Nanobody replacements against a Streptomyces YbjN domain-containing protein

The target is a YbjN domain-containing protein from an unclassified Streptomyces.

Target sequence: MATFSDTWRQLLHDYAREKDYRYQVSGDTRLLQFSVDNPGRDSVTLLVADIGEMVHFSMTDSGFIPKDKVPLAVAAVNQYNQEHLLPKAYVYENDSGQSDLHGGWTLPGVLEVTPAQFSEIMDWALSVCLELFDWLHEHYGL

Starting nanobody, numbered sequentially along the chain: DVQLQASGGGSVQAGGSLRLSCVASQNVSKFVAMGWYRQVPGSQRERVALIMPVSTKYAGSVEGRFTISRDNAKNSIYLQMNNLKPEDSAVYYCRAKGSDAYWGQGTQVTVSS

This is the structural model for those sequences.
Amino acid sequence: MATFSDTWRQLLHDYAREKDYRYQVSGDTRLLQFSVDNPGRDSVTLLVADIGEMVHFSMTDSGFIPKDKVPLAVAAVNQYNQEHLLPKAYVYENDSGQSDLHGGWTLPGVLEVTPAQFSEIMDWALSVCLELFDWLHEHYGL
Amino acid sequence: DVQLQASGGGSVQAGGSLRLSCVASQNVSKFVAMGWYRQVPGSQRERVALIMPVSTKYAGSVEGRFTISRDNAKNSIYLQMNNLKPEDSAVYYCRAKGSDAYWGQGTQVTVSS
């Protein structure tokens, strides 16, 4: 029986092809990229990776949070998480000390996921992540 | 490669209704987001309504009066505009977003007092 750990790369590739989304392979990770209208941010990237027995999806934008706004961003994502079940909203700091905004979700790798189920999950997850970024921009200027 | 054709604009008295249509050259279910924007001369385009695979959003000034919808069978999105006000007068544009973003041509909406 093929599990999601075995099938997610092919499912994602087929989804991207069906939708005509820009798709990149980077080692064991996969990336989709989309245009957005946020000031200072002209695209968002969805990164997908197998992390142990889980498949993790994380959407982030192309811009970094100004350092003086990082505490505001942390408070904003916490507010969003209190008001919404999905996605997991968070601020991530890279090794260079730069922070960016993320909307994430994770699925167990042991699942058996059909192409139709995958497409519905993706459509739903993309919508909630884009709503997060729109909300952060609208309410906090982030 | 992607073409968007907006229609349905016109003149109407305040309190009236109009329905805008935007037909895409590909299945509208494939876009990550589609929306309606409007522009008055001398101003930047403002987003009026956004439709995503499972959700919608509206500008505060139109919430409760405008409804965006999608018909996959007709490769179209719509904007139902009710209780129109003179300040809703603008050129309305549809937009579709995937890996790239596309604009339709505008359709004029004019609301008289």
């Amino acid at each position: 029986m093929a599990t999601f750990s075995d099938t997610w790369r092919q499912l994602l590739h087929d989804y991207a092809r069906e939708k005509d989304y820009r798709y990149q392979v980077s080692g064991d990770t996969r990336l989709l990229q989309f245009s957005v209208d946020n000031p200072g941010r002209d695209s968002v990237t969805l990164l997908v990776a197998d992390i142990g027995e889980m498949v993790h999806f994380s959407m982030t934008d192309s811009g970094f949070i100004p350092k003086d706004k990082v505490p505001l961003a942390v408070a904003a994502v916490n507010q969003y998480n209190q008001e919404h079940l999905l996605p997991k909203a968070y601020v991530y700091e890279n090794d260079s000390g730069q922070s960016d905004l993320h909307g994430g979700w994770t699925l167990p790798g042991v699942l058996e996921v059909t192409p139709a189920q995958f497409s519905e999950i993706m459509d739903w997850a993309l919508s909630v992540c884009l709503e997060l970024f729109d909300w952060l921009h609208e309410h906090y200027g982030l | 490669d992607v073409q968007l054709q907006a229609s349905g604009g016109g003149s109407v008295q305040a309190g009236g209704s109009l329905r805008l249509s935007c037909v895409a050259s590909q299945n509208v279910s494939k876009f990550v987001a589609m929306g309606w924007y409007r522009q008055v001369p001398g101003s930047q385009r403002e987003r009026v309504a956004l439709i995503m695979p499972v959700s919608t959003k509206y500008a505060g000034s139109v919430e409760g009066r405008f409804t965006i919808s999608r018909d996959n069978a007709k490769n179209s999105i719509y904007l139902q505009m009710n209780n129109l006000k003179p300040e809703d007068s603008a050129v309305y544009y549809c937009r579709a977003k995937g890996s790239d973003a596309y604009w339709g041509q505008g359709t004029q909406v004019t609301v008289s007092s």

Every effect reported here rests on a prediction of the interface, so structures and outcomes alike are computed rather than measured.

Trial 1 makes two replacements in the binder, S55P in CDR2 and A101D in CDR3. Neither old residue has contacts to report, because the starting design has no reliable placement on the target. Should the pair be made, recognition of the target is predicted to deteriorate. The variant cannot be placed either, so contacts offer no explanation, and the starting design remains the current lead.

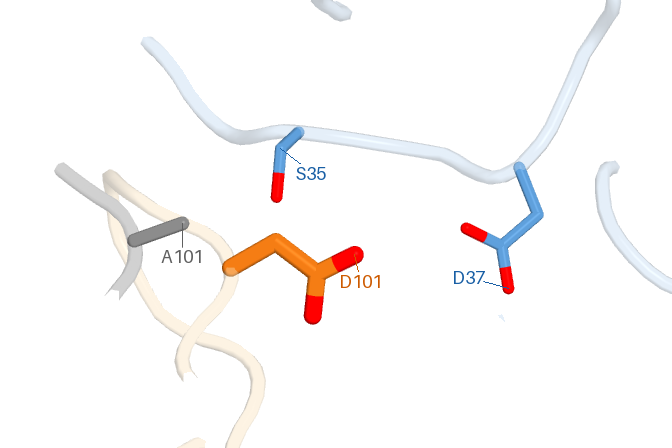
Binder A101D is shown with target S35 and D37, with the old side chain gray, the new one orange and target residues blue, as in all the close-ups. Throughout, dashed lines are the polar contacts of just the one model drawn; only those that persist from model to model count as bonds in the text.

Trial 2 makes K97M in CDR3, where the lysine likewise has no defined partners. Basically, K97M pushes predicted binding upward. The nanobody now takes a definite position, with M97 resting against target V36 and D37. Methionine is long and flexible like lysine but uncharged, which probably suits the nonpolar V36. This variant becomes the current lead.

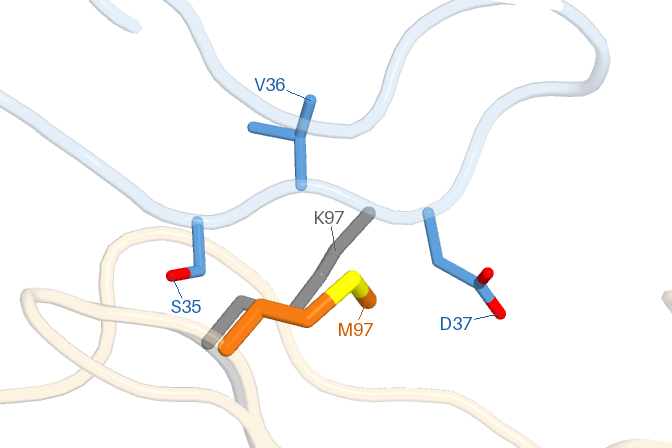
Binder K97M is shown with target S35, V36 and D37.

Trial 3 makes K30L in CDR1. The lysine lies against target K19, and its backbone forms a hydrogen bond to target Y21. Scoring K30L suggests poorer modelled binding. Leucine keeps the K19 contact but lacks the hydrogen bond, so the loop may shift when a branched, nonpolar residue meets this polar patch. K30 stays.

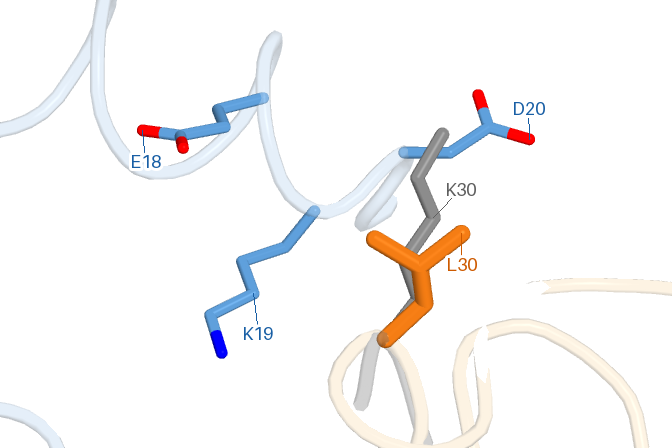
Binder K30L is shown with target E18, K19 and D20.

Trial 4 combines S55D in CDR2 with G98M in CDR3. S55 forms a hydrogen bond to target E131, and G98 pairs backbone to backbone with target S35, in a strand. The combination seems to leave predicted affinity about intact. M98 keeps the pairing and reaches target D20 and Y21, while D55 puts a negative charge close to that of E131.

Elsewhere, binder A101 gains a backbone hydrogen bond to S35, but binder M52, V54 and S99 lose contacts with target E131, S127 and D20, respectively. Added packing may offset repulsion, though the two effects are not separated. Neither replacement is kept.

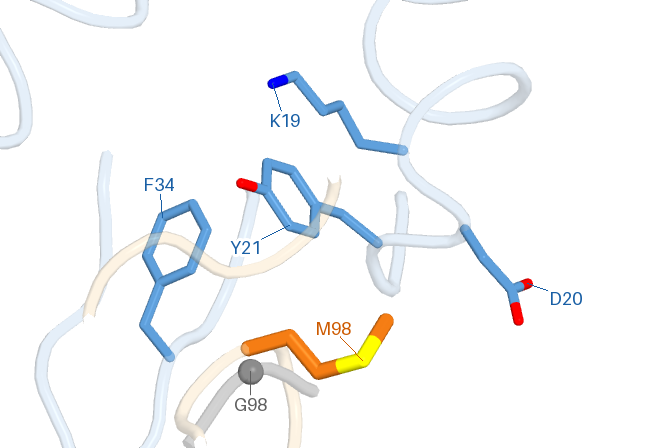
Binder G98M is shown with target K19, D20, Y21 and F34.

Trial 5 makes G98T alone, at the glycine that pairs with target S35. In the prediction, the variant looks like neither a better nor a worse binder than the current lead. Threonine preserves the pairing and touches target Y21. Binder S99 gains a backbone bond with S35 but loses its bond to target D20, and binder M97 comes away from target D37. These exchanges plausibly cancel, and G98 stays.

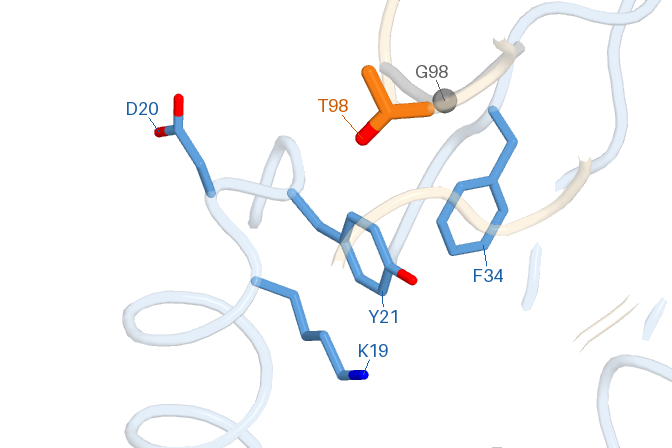
Binder G98T is shown with target K19, D20, Y21 and F34.

Trial 6 makes G98L, again where the backbone meets target S35. Should this replacement be made, recognition is expected to deteriorate sharply. The nanobody no longer has a dependable position. Leucine's forked end may fit badly beside the paired backbones, but size alone is an unlikely cause, since the methionine and threonine variants hold up. The current lead is unchanged.

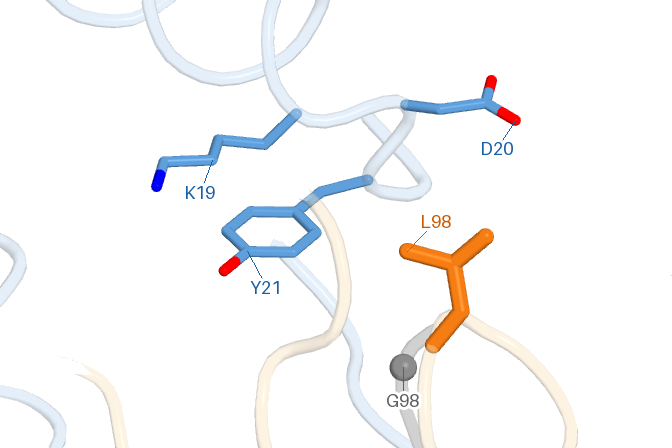
Binder G98L is shown with target K19, D20 and Y21.

Trial 7 makes V32L in CDR1, where valine sits against the hydrophobic target residues F34, L126 and L130. Basically, V32L moves predicted binding almost nowhere. Leucine touches the same residues, so the patch appears to accept an extra carbon without rewarding it. V32 stays.

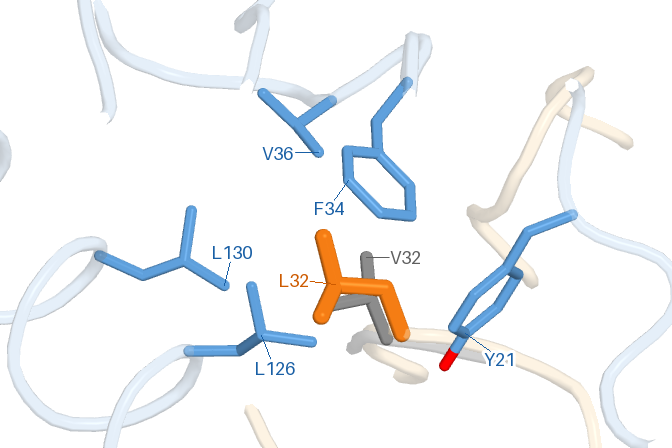
Binder V32L is shown with target Y21, F34, V36, L126 and L130.

Trial 8 makes M97L, replacing the methionine that rests on target V36 and D37. Scoring M97L points to poorer predicted binding. Leucine only grazes target S35 and D37, and the V36 contact is gone. Nonpolar character alone seems insufficient here, and methionine's unbranched reach probably matters. M97 stays.

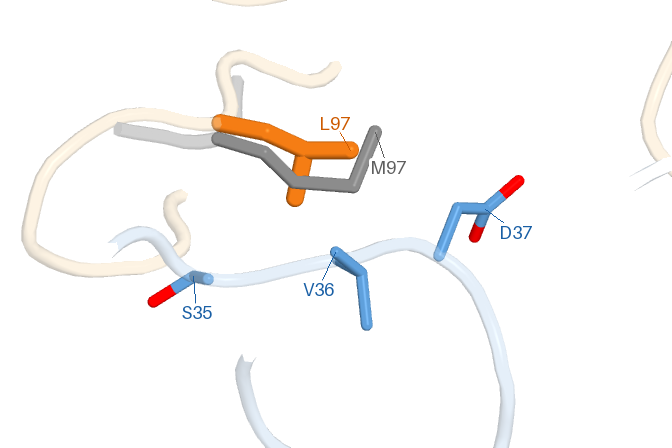
Binder M97L is shown with target S35, V36 and D37.

Trial 9 combines K30I with S99G in CDR3. K30 contacts target K19 and Y21. S99 lies against target Y21 and R22, forms hydrogen bonds to the backbone of target D20 and R22, and bonds through its own backbone to target R22 and S35. The pair seems to diminish predicted affinity, and leaves the placement uncertain. Losing the serine hydroxyl and loosening the loop could be responsible, but so could a nonpolar residue at position 30, as in trial 3. Both are dropped.

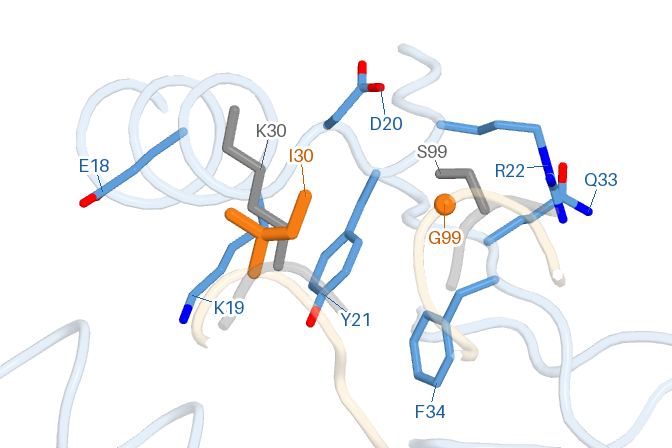
Binder S99G and K30I are shown with target E18, K19, D20, Y21, R22, Q33 and F34.

Trial 10 makes V32T, at the valine facing target F34, L126 and L130. As modelled, the variant looks like a far worse binder than the current lead, and it finds no secure position. Threonine has nearly the shape of valine, with a hydroxyl in place of a methyl, so the likely cost is burying a polar group against hydrophobic side chains. V32 stays.

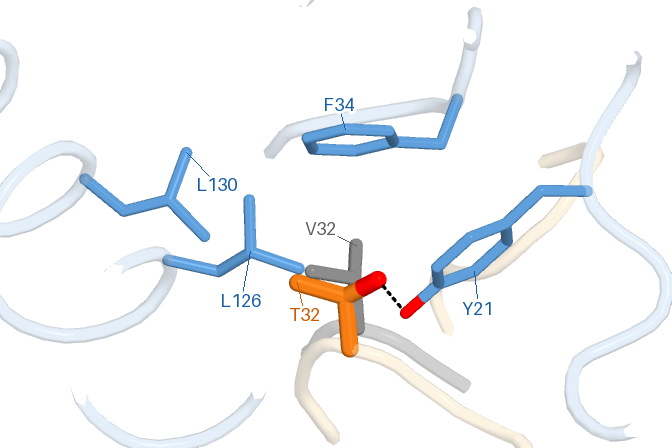
Binder V32T is shown with target Y21, F34, L126 and L130.

Trial 11 combines V28I in CDR1 with M97F. V28 has no consistent contact with the target, while M97 lies on target V36 and D37. Should both be made, predicted recognition will deteriorate severely. The resulting complex is too uncertain to read contacts from. A rigid ring in place of the flexible methionine is the likelier cause, although V28I is not tested alone. Neither is kept.

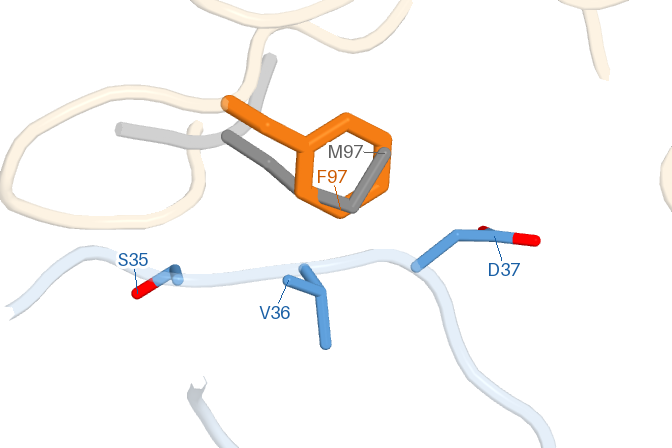
Binder M97F is shown with target S35, V36 and D37.

Trial 12 makes P53V in CDR2, where proline leans on D123 in a target helix. Basically, P53V pushes computed binding downward. No trustworthy arrangement emerges to explain the loss. Proline restricts the backbone and may hold CDR2 in a shape that fits the helix. P53 stays.

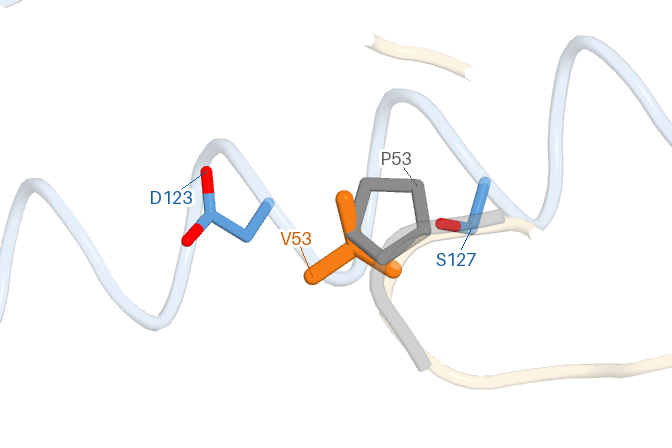
Binder P53V is shown with target D123 and S127.

Trial 13 makes V32G, at the side chain that meets target F34, L126 and L130. Scoring V32G suggests much poorer predicted binding. The nanobody cannot be placed with confidence. Glycine presumably leaves the hydrophobic patch uncovered and makes CDR1 more mobile. The valine is retained.

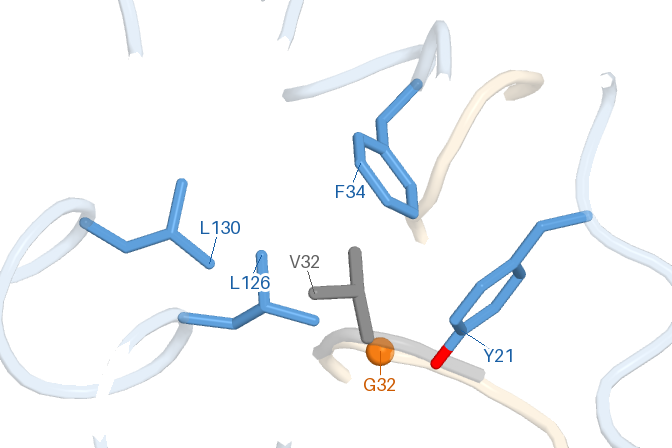
Binder V32G, laid onto the earlier design's pose, is shown with target Y21, F34, L126 and L130.

Trial 14 makes S55K, replacing the serine that forms a hydrogen bond to target E131. S55K seems to enhance predicted affinity. Lysine forms a salt bridge with E131 and also lies along target S127 and V128, although binder M52 loses its E131 contact. Complementary charge and a longer reach over the helix probably both help, which fits the possible repulsion of aspartate in trial 4. S55K joins K97M in the current lead.

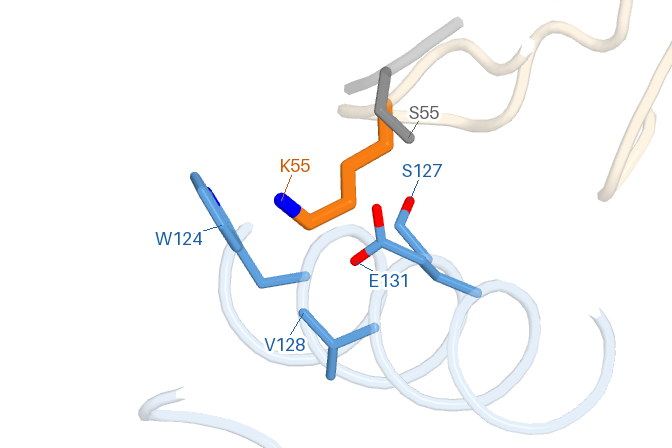
Binder S55K is shown with target W124, S127, V128 and E131.

Trial 15 combines K57V in CDR2 with S99N. K57 forms salt bridges with target D134 and E138, and S99 contacts target D20, Y21, R22 and S35. In the prediction, the variant looks like a far better binder than the current lead. V57 gives up the salt bridges and rests against target E131, while N99 makes the same kinds of contact as serine, with the same partners. Binder R47, in the framework, now touches target E138, and binder K55 reaches target W124.

A shorter residue at 57 may let its neighbors settle against the helix, and asparagine may form the existing hydrogen bonds with better geometry. The contacts do not clearly account for so large a gain, and neither replacement can take the credit alone. Both enter the current lead.

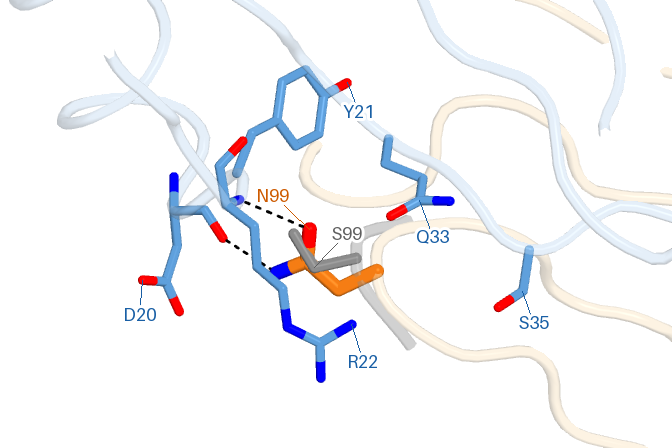
Binder S99N is shown with target D20, Y21, R22, Q33 and S35.

Trial 16 makes V32I, with valine still against target F34, L126 and L130. Should V32I be made, recognition is expected to continue essentially unaltered. Isoleucine keeps F34 and L130 and trades L126 for target Y21. As with leucine, a slightly larger aliphatic residue appears to serve about equally well. V32 stays.

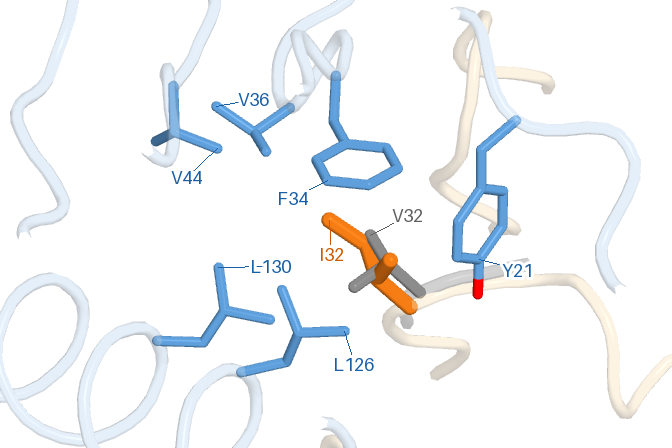
Binder V32I is shown with target Y21, F34, V36, V44, L126 and L130.

Trial 17 combines V32N with N99G. V32 covers the hydrophobic patch, and N99 engages the target loop from D20 to R22 as well as target S35. Basically, the pair pushes predicted binding steeply downward. The variant has no well-defined seat on the target. A polar amide at 32 recalls the threonine result, and glycine at 99 cannot make side-chain hydrogen bonds, so either or both may contribute. Neither is kept.

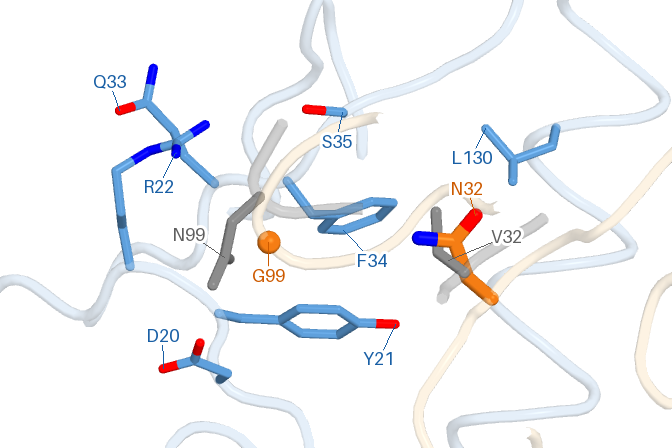
Binder N99G and V32N are shown with target D20, Y21, R22, Q33, F34, S35 and L130.

Trial 18 combines F31Y in CDR1 with N99L. F31 only brushes target Y21, while the N99 side chain bonds to the backbone of target D20 and R22. Scoring the pair suggests far poorer modelled binding, with no reliable geometry for the complex. Leucine is close to asparagine in size but cannot make those bonds, a plausible cause, though the added hydroxyl at 31 may also matter. Both are dropped.

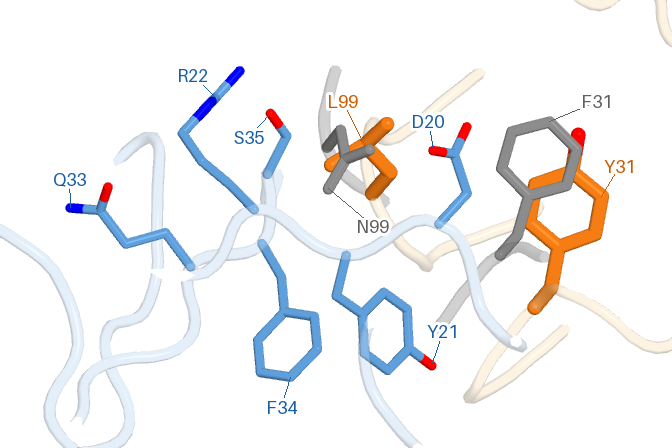
Binder N99L and F31Y are shown with target D20, Y21, R22, Q33, F34 and S35.

The best design overall is the one from trial 15, carrying S55K, K57V, K97M and S99N. It is predicted to bind far better than the starting nanobody, and its interface is modelled with confidence.

Final sequence: DVQLQASGGGSVQAGGSLRLSCVASQNVSKFVAMGWYRQVPGSQRERVALIMPVKTVYAGSVEGRFTISRDNAKNSIYLQMNNLKPEDSAVYYCRAMGNDAYWGQGTQVTVSS

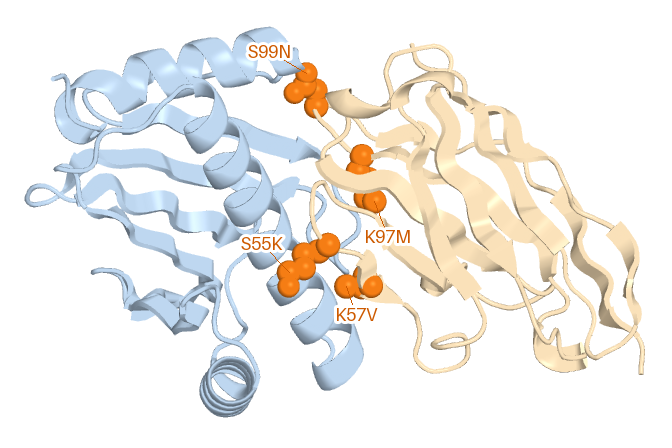
The whole final complex is shown with the target pale blue, the binder pale orange and the side chains that differ from the start as orange spheres.

Against this target, the predictions favor a binder with an aliphatic residue at position 32 to cover target F34, L126 and L130, and valine, leucine and isoleucine serve about equally. In CDR3 they favor flexible, nonpolar methionine at 97 along target S35 to D37, and a backbone at 98 that pairs with S35, for which glycine suffices. Position 99 appears to need a small polar side chain, such as asparagine or serine, that bonds to the backbone of target D20 and R22.

Along the target's acidic helical face, they favor proline at binder position 53 and lysine at 55, opposite target E131. Valine at 57 is favored in combination with asparagine at 99. Charge pairs complete the final modelled interface: binder K30 with target D20, binder R47 with target D134, binder R95 with target D37, and binder D100 with target R22. Of these, only K30 is varied in the trials.

The predictions disfavor a polar residue or glycine at binder position 32, leucine at 30, 97 or 98, lysine at 97, and valine at 53. Phenylalanine at 97 and glycine or leucine at 99 also look best avoided, although that evidence comes only from paired replacements.